The target was a coiled coil domain-containing protein from Candidatus Accumulibacter aalborgensis, or possibly one domain of it. Its sequence: MSTRRDEYIEKMKLQLDDVNAKMSALEAKAQEAKAGAHEKYQAEMAKLREQSQLAIAKLDELRAAGEDSWETMVAEMEKLRDAFIRSFHYFKSQI

The binder was a nanobody, numbered here sequentially along the chain, and it began as: QVQLQESGGGLVQAGGSLRLSCAASGTIVSIDTSGWYRQAPGKERELVAGIYIYGVTRYADSVKGRFTISRDNAKNTVYLQMNSLKPEDTAVYYCAVGKGISGLGLRDFDYWGQGTQVTVSS

The two are predicted to dock like this:
């Protein structure tokens, strides 16, 4: 097993775990919104949940990949991580 | 605080079907990220199927098209429907549940069942 592969997976998992640990607090704020904003915030939470799930699932796929193929997945993995993290921070700033 | 109990294992002829159930009890509101792992004698525990907190599923290549994972949060239960069983599917099957948003890796799960034996004869 490559130590580069293991280090990449560990670093990526830590980045996702950091944001995902904060998701429950964000969801609670979205559910407490007044009626006028409630549906909008629930729609944004649904999109954010999907982005989180796509990133987590891609990391599981990368973890399952062999040494010959894991690096081909890095570009997509980083796109999914970045989309999730940017969306999380943007939505947190709006509520 | 959460306990998982698998059931539905047993002896079945090749080509047959089994449905595993994993009932969660204790301090639990819903089944979050969950999955089924299996371990054959002398082999490492491997992921069979998983379902993420928001509903996406994942399967080992060896079981795709034959196995289906599902969950019923009204009953706090996770299921594994196993069709077209092969001798290679013989193993102890373990249910696992993770709190909240998590992956399907061995170290992502917080709670594990005791396992149920599945034996497929030819």

The site lay on the target's helices. The nanobody's CDR2 loop sat over Arg49, Gln53, Ile56, Ala57, Asp60 and Glu61, while CDR3 reached Lys13, Asn20, Met23, Ile56, Asp60 and Arg63. Structures and binding changes alike came from a prediction model, not from the bench. Each step was built on, and compared with, the best design so far, which I call the template.

## Step 1: Leu104

The first mutation put tyrosine in place of Leu104, a CDR3 residue whose backbone hydrogen-bonded to the target's Asp60. Computed binding went down. The variant could not be placed reliably, so I can only suspect that the ring disturbed the loop.

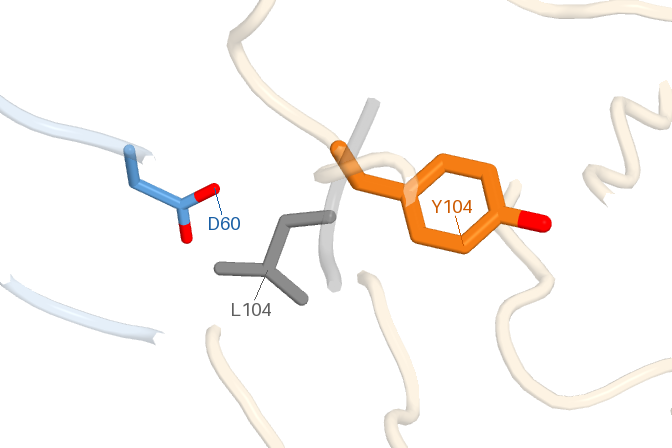
Tyrosine in place of Leu104 near the target's Asp60, with the old side chain gray, the new one orange and target residues blue. The close-ups each come from a single predicted structure, whose polar contacts are dashed; only those that persist from model to model count as bonds in the text.

## Step 2: Ile101 and Gly105

CDR3 received leucine in place of Ile101 and alanine in place of Gly105. The isoleucine had rested against the target's Asn20, Met23 and Ile56, while the glycine only grazed Asp60 and Arg63. Predicted binding was weaker. No dependable binding mode emerged, and neither mutation could be blamed individually.

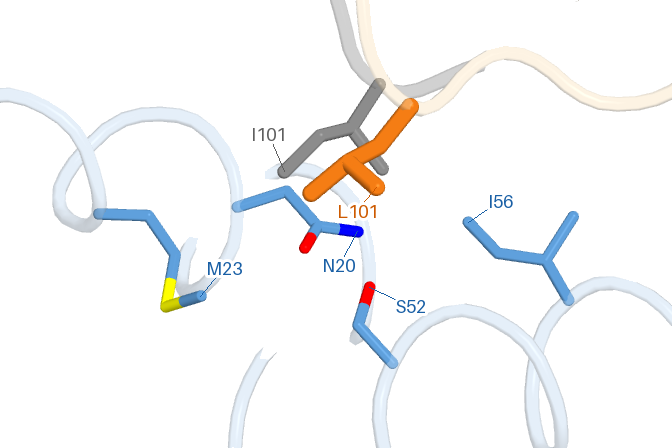
Leucine in place of Ile101, with the target's Asn20, Met23, Ser52 and Ile56.

## Step 3: Asp108

Glutamate went in place of Asp108, which in CDR3 formed salt bridges with the target's Lys13 and Arg63 but lay near the like-charged Asp60. Computed binding was essentially unchanged, and the template kept aspartate. Glutamate preserved both bridges and the unfavorable neighbor. It added packing against Lys13, and the binder's Tyr52 and Tyr54 gained contacts, but the shared charge probably mattered more.

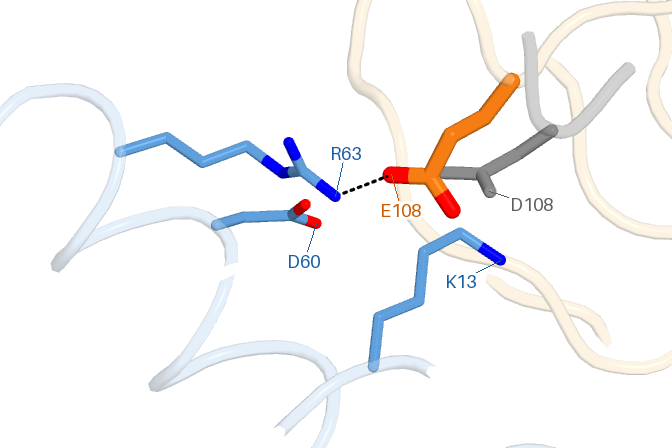
Glutamate in place of Asp108, with the target's Lys13, Asp60 and Arg63.

## Step 4: Asp108

Next came glycine in place of Asp108, the partner of the target's Lys13 and Arg63. This variant was inferior by the score, and its position on the target was uncertain. Since glutamate had been tolerated, losing the carboxylate was the likely cost.

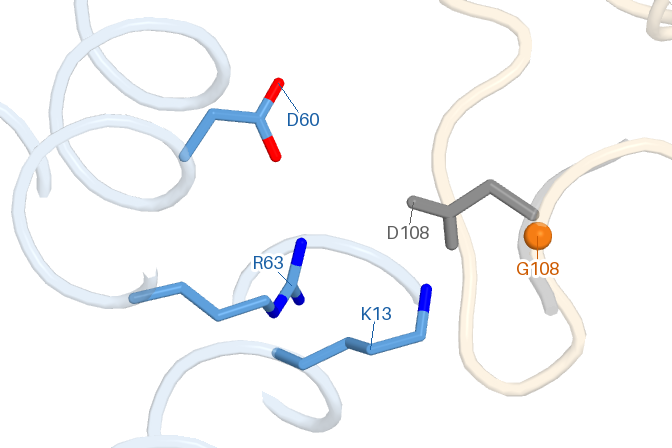
Glycine in place of Asp108, overlaid on the earlier pose, with the target's Lys13, Asp60 and Arg63.

## Step 5: Leu104

Glutamate was tried in place of Leu104, whose contact with the target's Asp60 ran through the backbone. Computed binding went down sharply, leaving no trustworthy pose. Both replacements here may have upset the loop's shape, with glutamate also bringing negative charge toward an acidic patch.

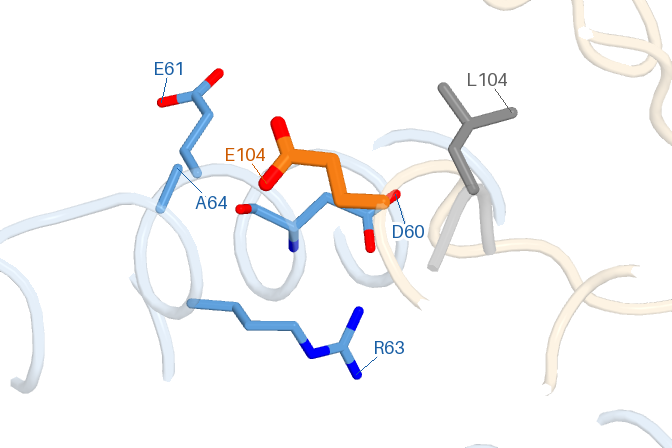
Glutamate in place of Leu104, overlaid on the earlier pose, with the target's Asp60, Glu61, Arg63 and Ala64.

## Step 6: Gly103 and Asp108

This step combined proline in place of Gly103, which brushed the target's Ile56 and Asp60, with phenylalanine in place of the salt-bridging Asp108. The pair was expected to hurt badly, and the model found no convincing arrangement. Proline restricts a backbone and phenylalanine carries no charge, so either or both could have been responsible.

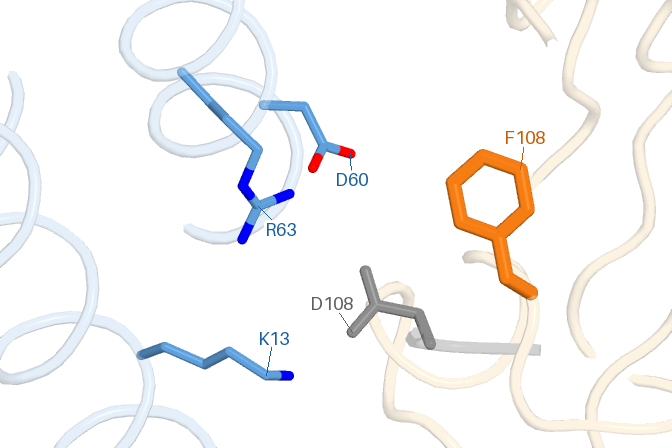
Phenylalanine in place of Asp108, overlaid on the earlier pose, with the target's Lys13, Asp60 and Arg63.

## Step 7: Val56

In CDR2, leucine went in place of Val56, which lay against the target's Gln53. Predicted binding was much stronger, and this design became the template. Leucine kept the packing and added a backbone hydrogen bond to Gln53. Branching farther from the main chain than valine, it perhaps let the loop settle closer to the helix.

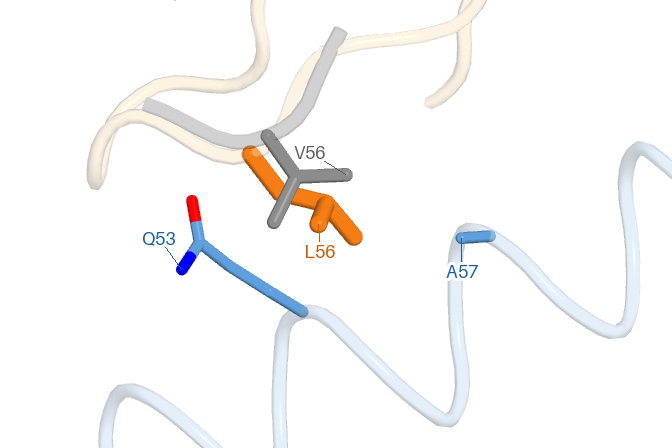
Leucine in place of Val56, with the target's Gln53 and Ala57.

## Step 8: Leu56

Tyrosine was then put in place of Leu56, which both packed against and hydrogen-bonded to the target's Gln53. The result was far inferior by the score. Tyrosine still touched Gln53 but, like valine, lacked the backbone bond, suggesting that the loop needed a close fit more than extra bulk.

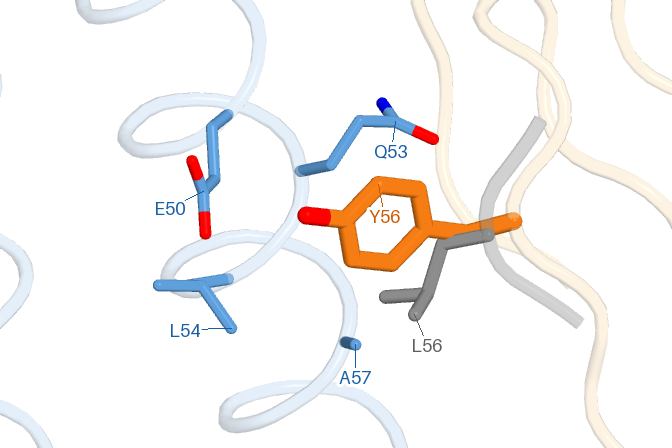
Tyrosine in place of Leu56, with the target's Glu50, Gln53, Leu54 and Ala57.

## Step 9: Gly103

CDR3 took isoleucine in place of Gly103, which had only fleeting contact with the target's Ile56 and Asp60. Computed binding went down. Isoleucine packed against Lys13, Leu59 and Asp60, and the binder's Arg58 bridged to Asp60. However, its Tyr52 left Gln53 and Ala57, and its Tyr54 lost a backbone bond to Gln53. Filling this space apparently unseated CDR2.

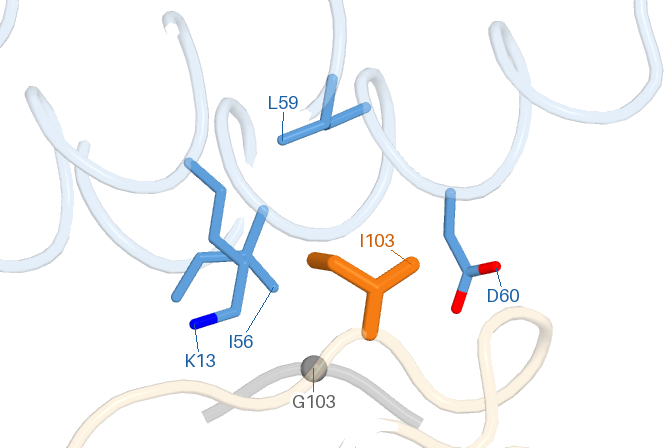
Isoleucine in place of Gly103, with the target's Lys13, Ile56, Leu59 and Asp60.

## Step 10: Arg58

Serine went in place of Arg58, a CDR2 residue leaning on the target's Asp60 and Glu61. Predicted binding held about level, and the template retained arginine. Serine made no lasting contact, while the binder's Ile101 lost Met23 and its Asp108 lost the bridge to Lys13. Arginine seemed dispensable in this pose, though the contacts did not explain why these losses cost so little.

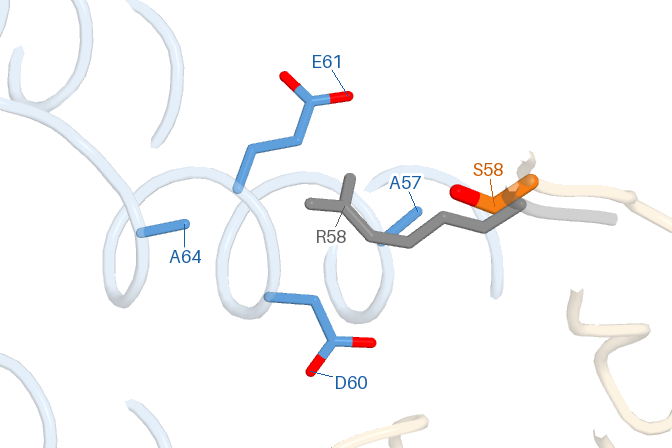
Serine in place of Arg58, with the target's Ala57, Asp60, Glu61 and Ala64.

## Step 11: Tyr54

The mutation here was tryptophan in place of Tyr54, which in CDR2 packed against the target's Arg49 and Gln53 and bonded to Gln53 through its backbone. Predicted binding was much weaker. Tryptophan kept only the packing on Gln53, and the binder's Gly55 and Leu56 lost their backbone bonds to that residue too. The larger ring probably displaced the loop.

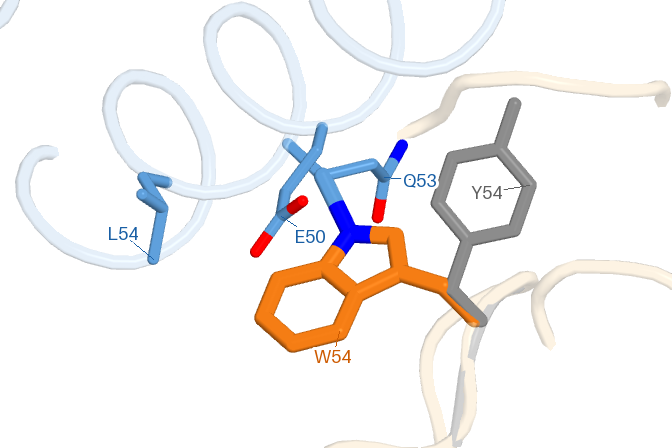
Tryptophan in place of Tyr54, with the old binder overlaid on the new pose, beside the target's Glu50, Gln53 and Leu54.

## Step 12: Asp32 and Ile101

Two mutations came together: asparagine in place of Asp32, a CDR1 residue with no stable target contact, and tyrosine in place of Ile101, which touched the target's Asn20, Met23 and Ile56. Computed binding went up, and both entered the template.

The pose shifted. Tyr101 lay along the target's Asp17, Asn20 and Ala21, hydrogen-bonding to Ser24 and, through its backbone, to Asp17. The binder's Leu56 gained packing on Ile56 and Ala57, while its Tyr52 and Tyr54 gave up some contacts around Gln53. An aromatic ring with a hydroxyl plausibly suited this polar surface. Asn32 still made no steady contact, but the two mutations were never separated, so the credit belonged to the pair.

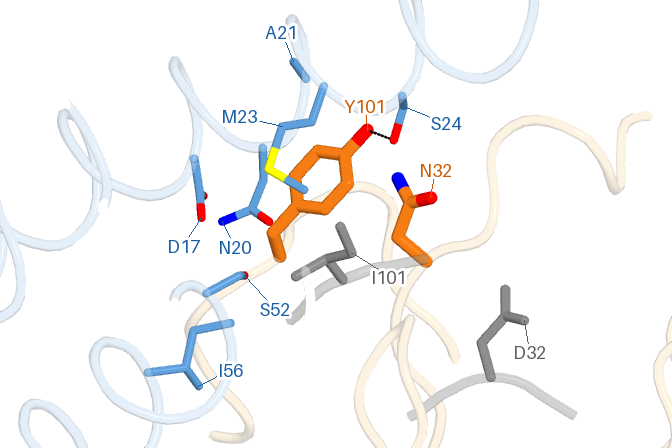
Tyrosine in place of Ile101 and asparagine in place of Asp32, with target residues including Asp17, Asn20, Ala21 and Ser24.

## Step 13: Tyr54

In the shifted pose, tryptophan was tried again in place of Tyr54, which now rested on the target's Met23, Arg49, Ser52 and Gln53. The mutation was expected to hurt. Tryptophan hydrogen-bonded to Asn20 and Ser52 and packed broadly, but the binder's Ser102 lost its bond to the backbone of Lys13. In both poses, the bigger ring seemed to fit at the expense of hydrogen bonds elsewhere.

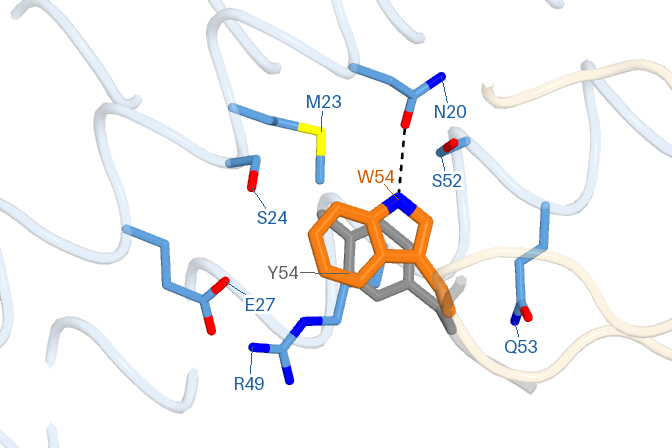
Tryptophan in place of Tyr54, with target residues including Asn20, Met23, Arg49, Ser52 and Gln53.

## Step 14: Ile53

Arginine went in place of Ile53, a CDR2 residue that scarcely reached the target's Ser24. The variant was superior by the score and became the template. Arginine hydrogen-bonded to Ser24 and formed a salt bridge with Glu27, while the binder's Tyr54 let go of Ser52. Its length and positive charge likely engaged polar partners that isoleucine could not.

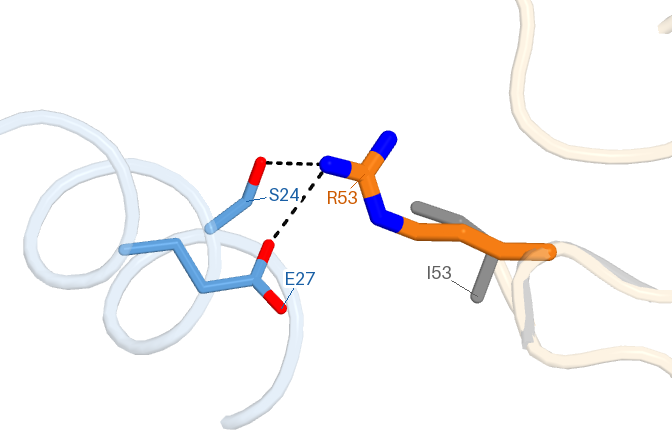
Arginine in place of Ile53, with the target's Ser24 and Glu27.

## Step 15: Tyr52

Glutamine was put in place of Tyr52, which in CDR2 packed against the target's Ile56 and Asp60 and hydrogen-bonded to the latter. Computed binding went down steeply. Glutamine hardly met either residue, the binder's Arg53 lost its bridge to Glu27, and its Tyr54 left Glu27 and Gln53. The ring had probably braced the whole loop.

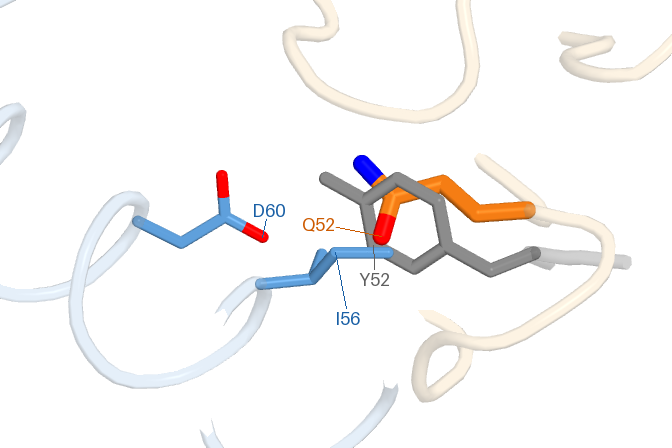
Glutamine in place of Tyr52, with the target's Ile56 and Asp60.

## Step 16: Arg53 and Ser102

Isoleucine returned in place of Arg53, the partner of the target's Ser24 and Glu27, alongside valine in place of Ser102. That CDR3 serine touched the target's Ile56, made backbone bonds to Lys13 and Asp17, and bonded to Asp17 through its hydroxyl too. Predicted binding was weaker.

Isoleucine only skimmed Ser24. Valine kept the backbone bonds and added packing on Lys13, Leu16 and Asp17, but lacked the hydroxyl. Given step 14, losing arginine probably contributed, while valine's own effect remained unresolved.

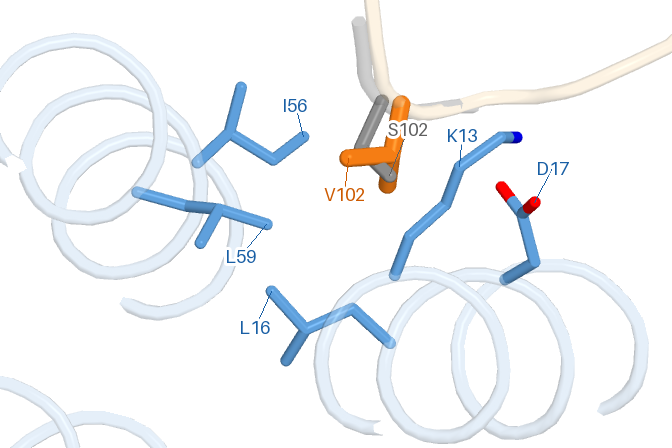
Valine in place of Ser102, with the target's Lys13, Leu16, Asp17, Ile56 and Leu59.

## The resulting design

The best design was the template from step 14, carrying Asn32, Arg53, Leu56 and Tyr101. Its predicted binding was much stronger than at the start, and its interface was modelled with confidence. Its sequence: QVQLQESGGGLVQAGGSLRLSCAASGTIVSINTSGWYRQAPGKERELVAGIYRYGLTRYADSVKGRFTISRDNAKNTVYLQMNSLKPEDTAVYYCAVGKGYSGLGLRDFDYWGQGTQVTVSS

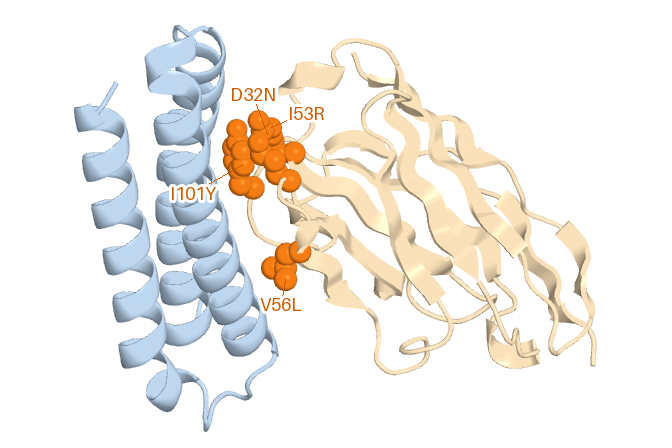
The final complex, with the target pale blue, the binder pale orange and the side chains that differ from the start as orange spheres.

## What the target wanted

In CDR2, the predictions favored tyrosine at binder position 52, against the target's Ile56 and Asp60, and a long, positive side chain at 53, reaching Ser24 and Glu27. They preferred tyrosine at 54, among Met23, Glu27, Arg49 and Gln53, and leucine at 56, with the backbones of 55 and 56 bonded to the target's Gln53.

In CDR3, the favored design had tyrosine at 101, introduced together with Asn32, along the target's Asp17, Asn20 and Ala21. Serine at 102 bonded to Lys13 and Asp17, and an acid at 108 paired with Lys13.

The predictions argued against larger rings at binder positions 54 and 56, glutamine at 52, bulk at 103, tyrosine or glutamate at 104, and removing the charge at 108. Added contacts were not enough when they loosened the loops' existing hydrogen bonds to the helices.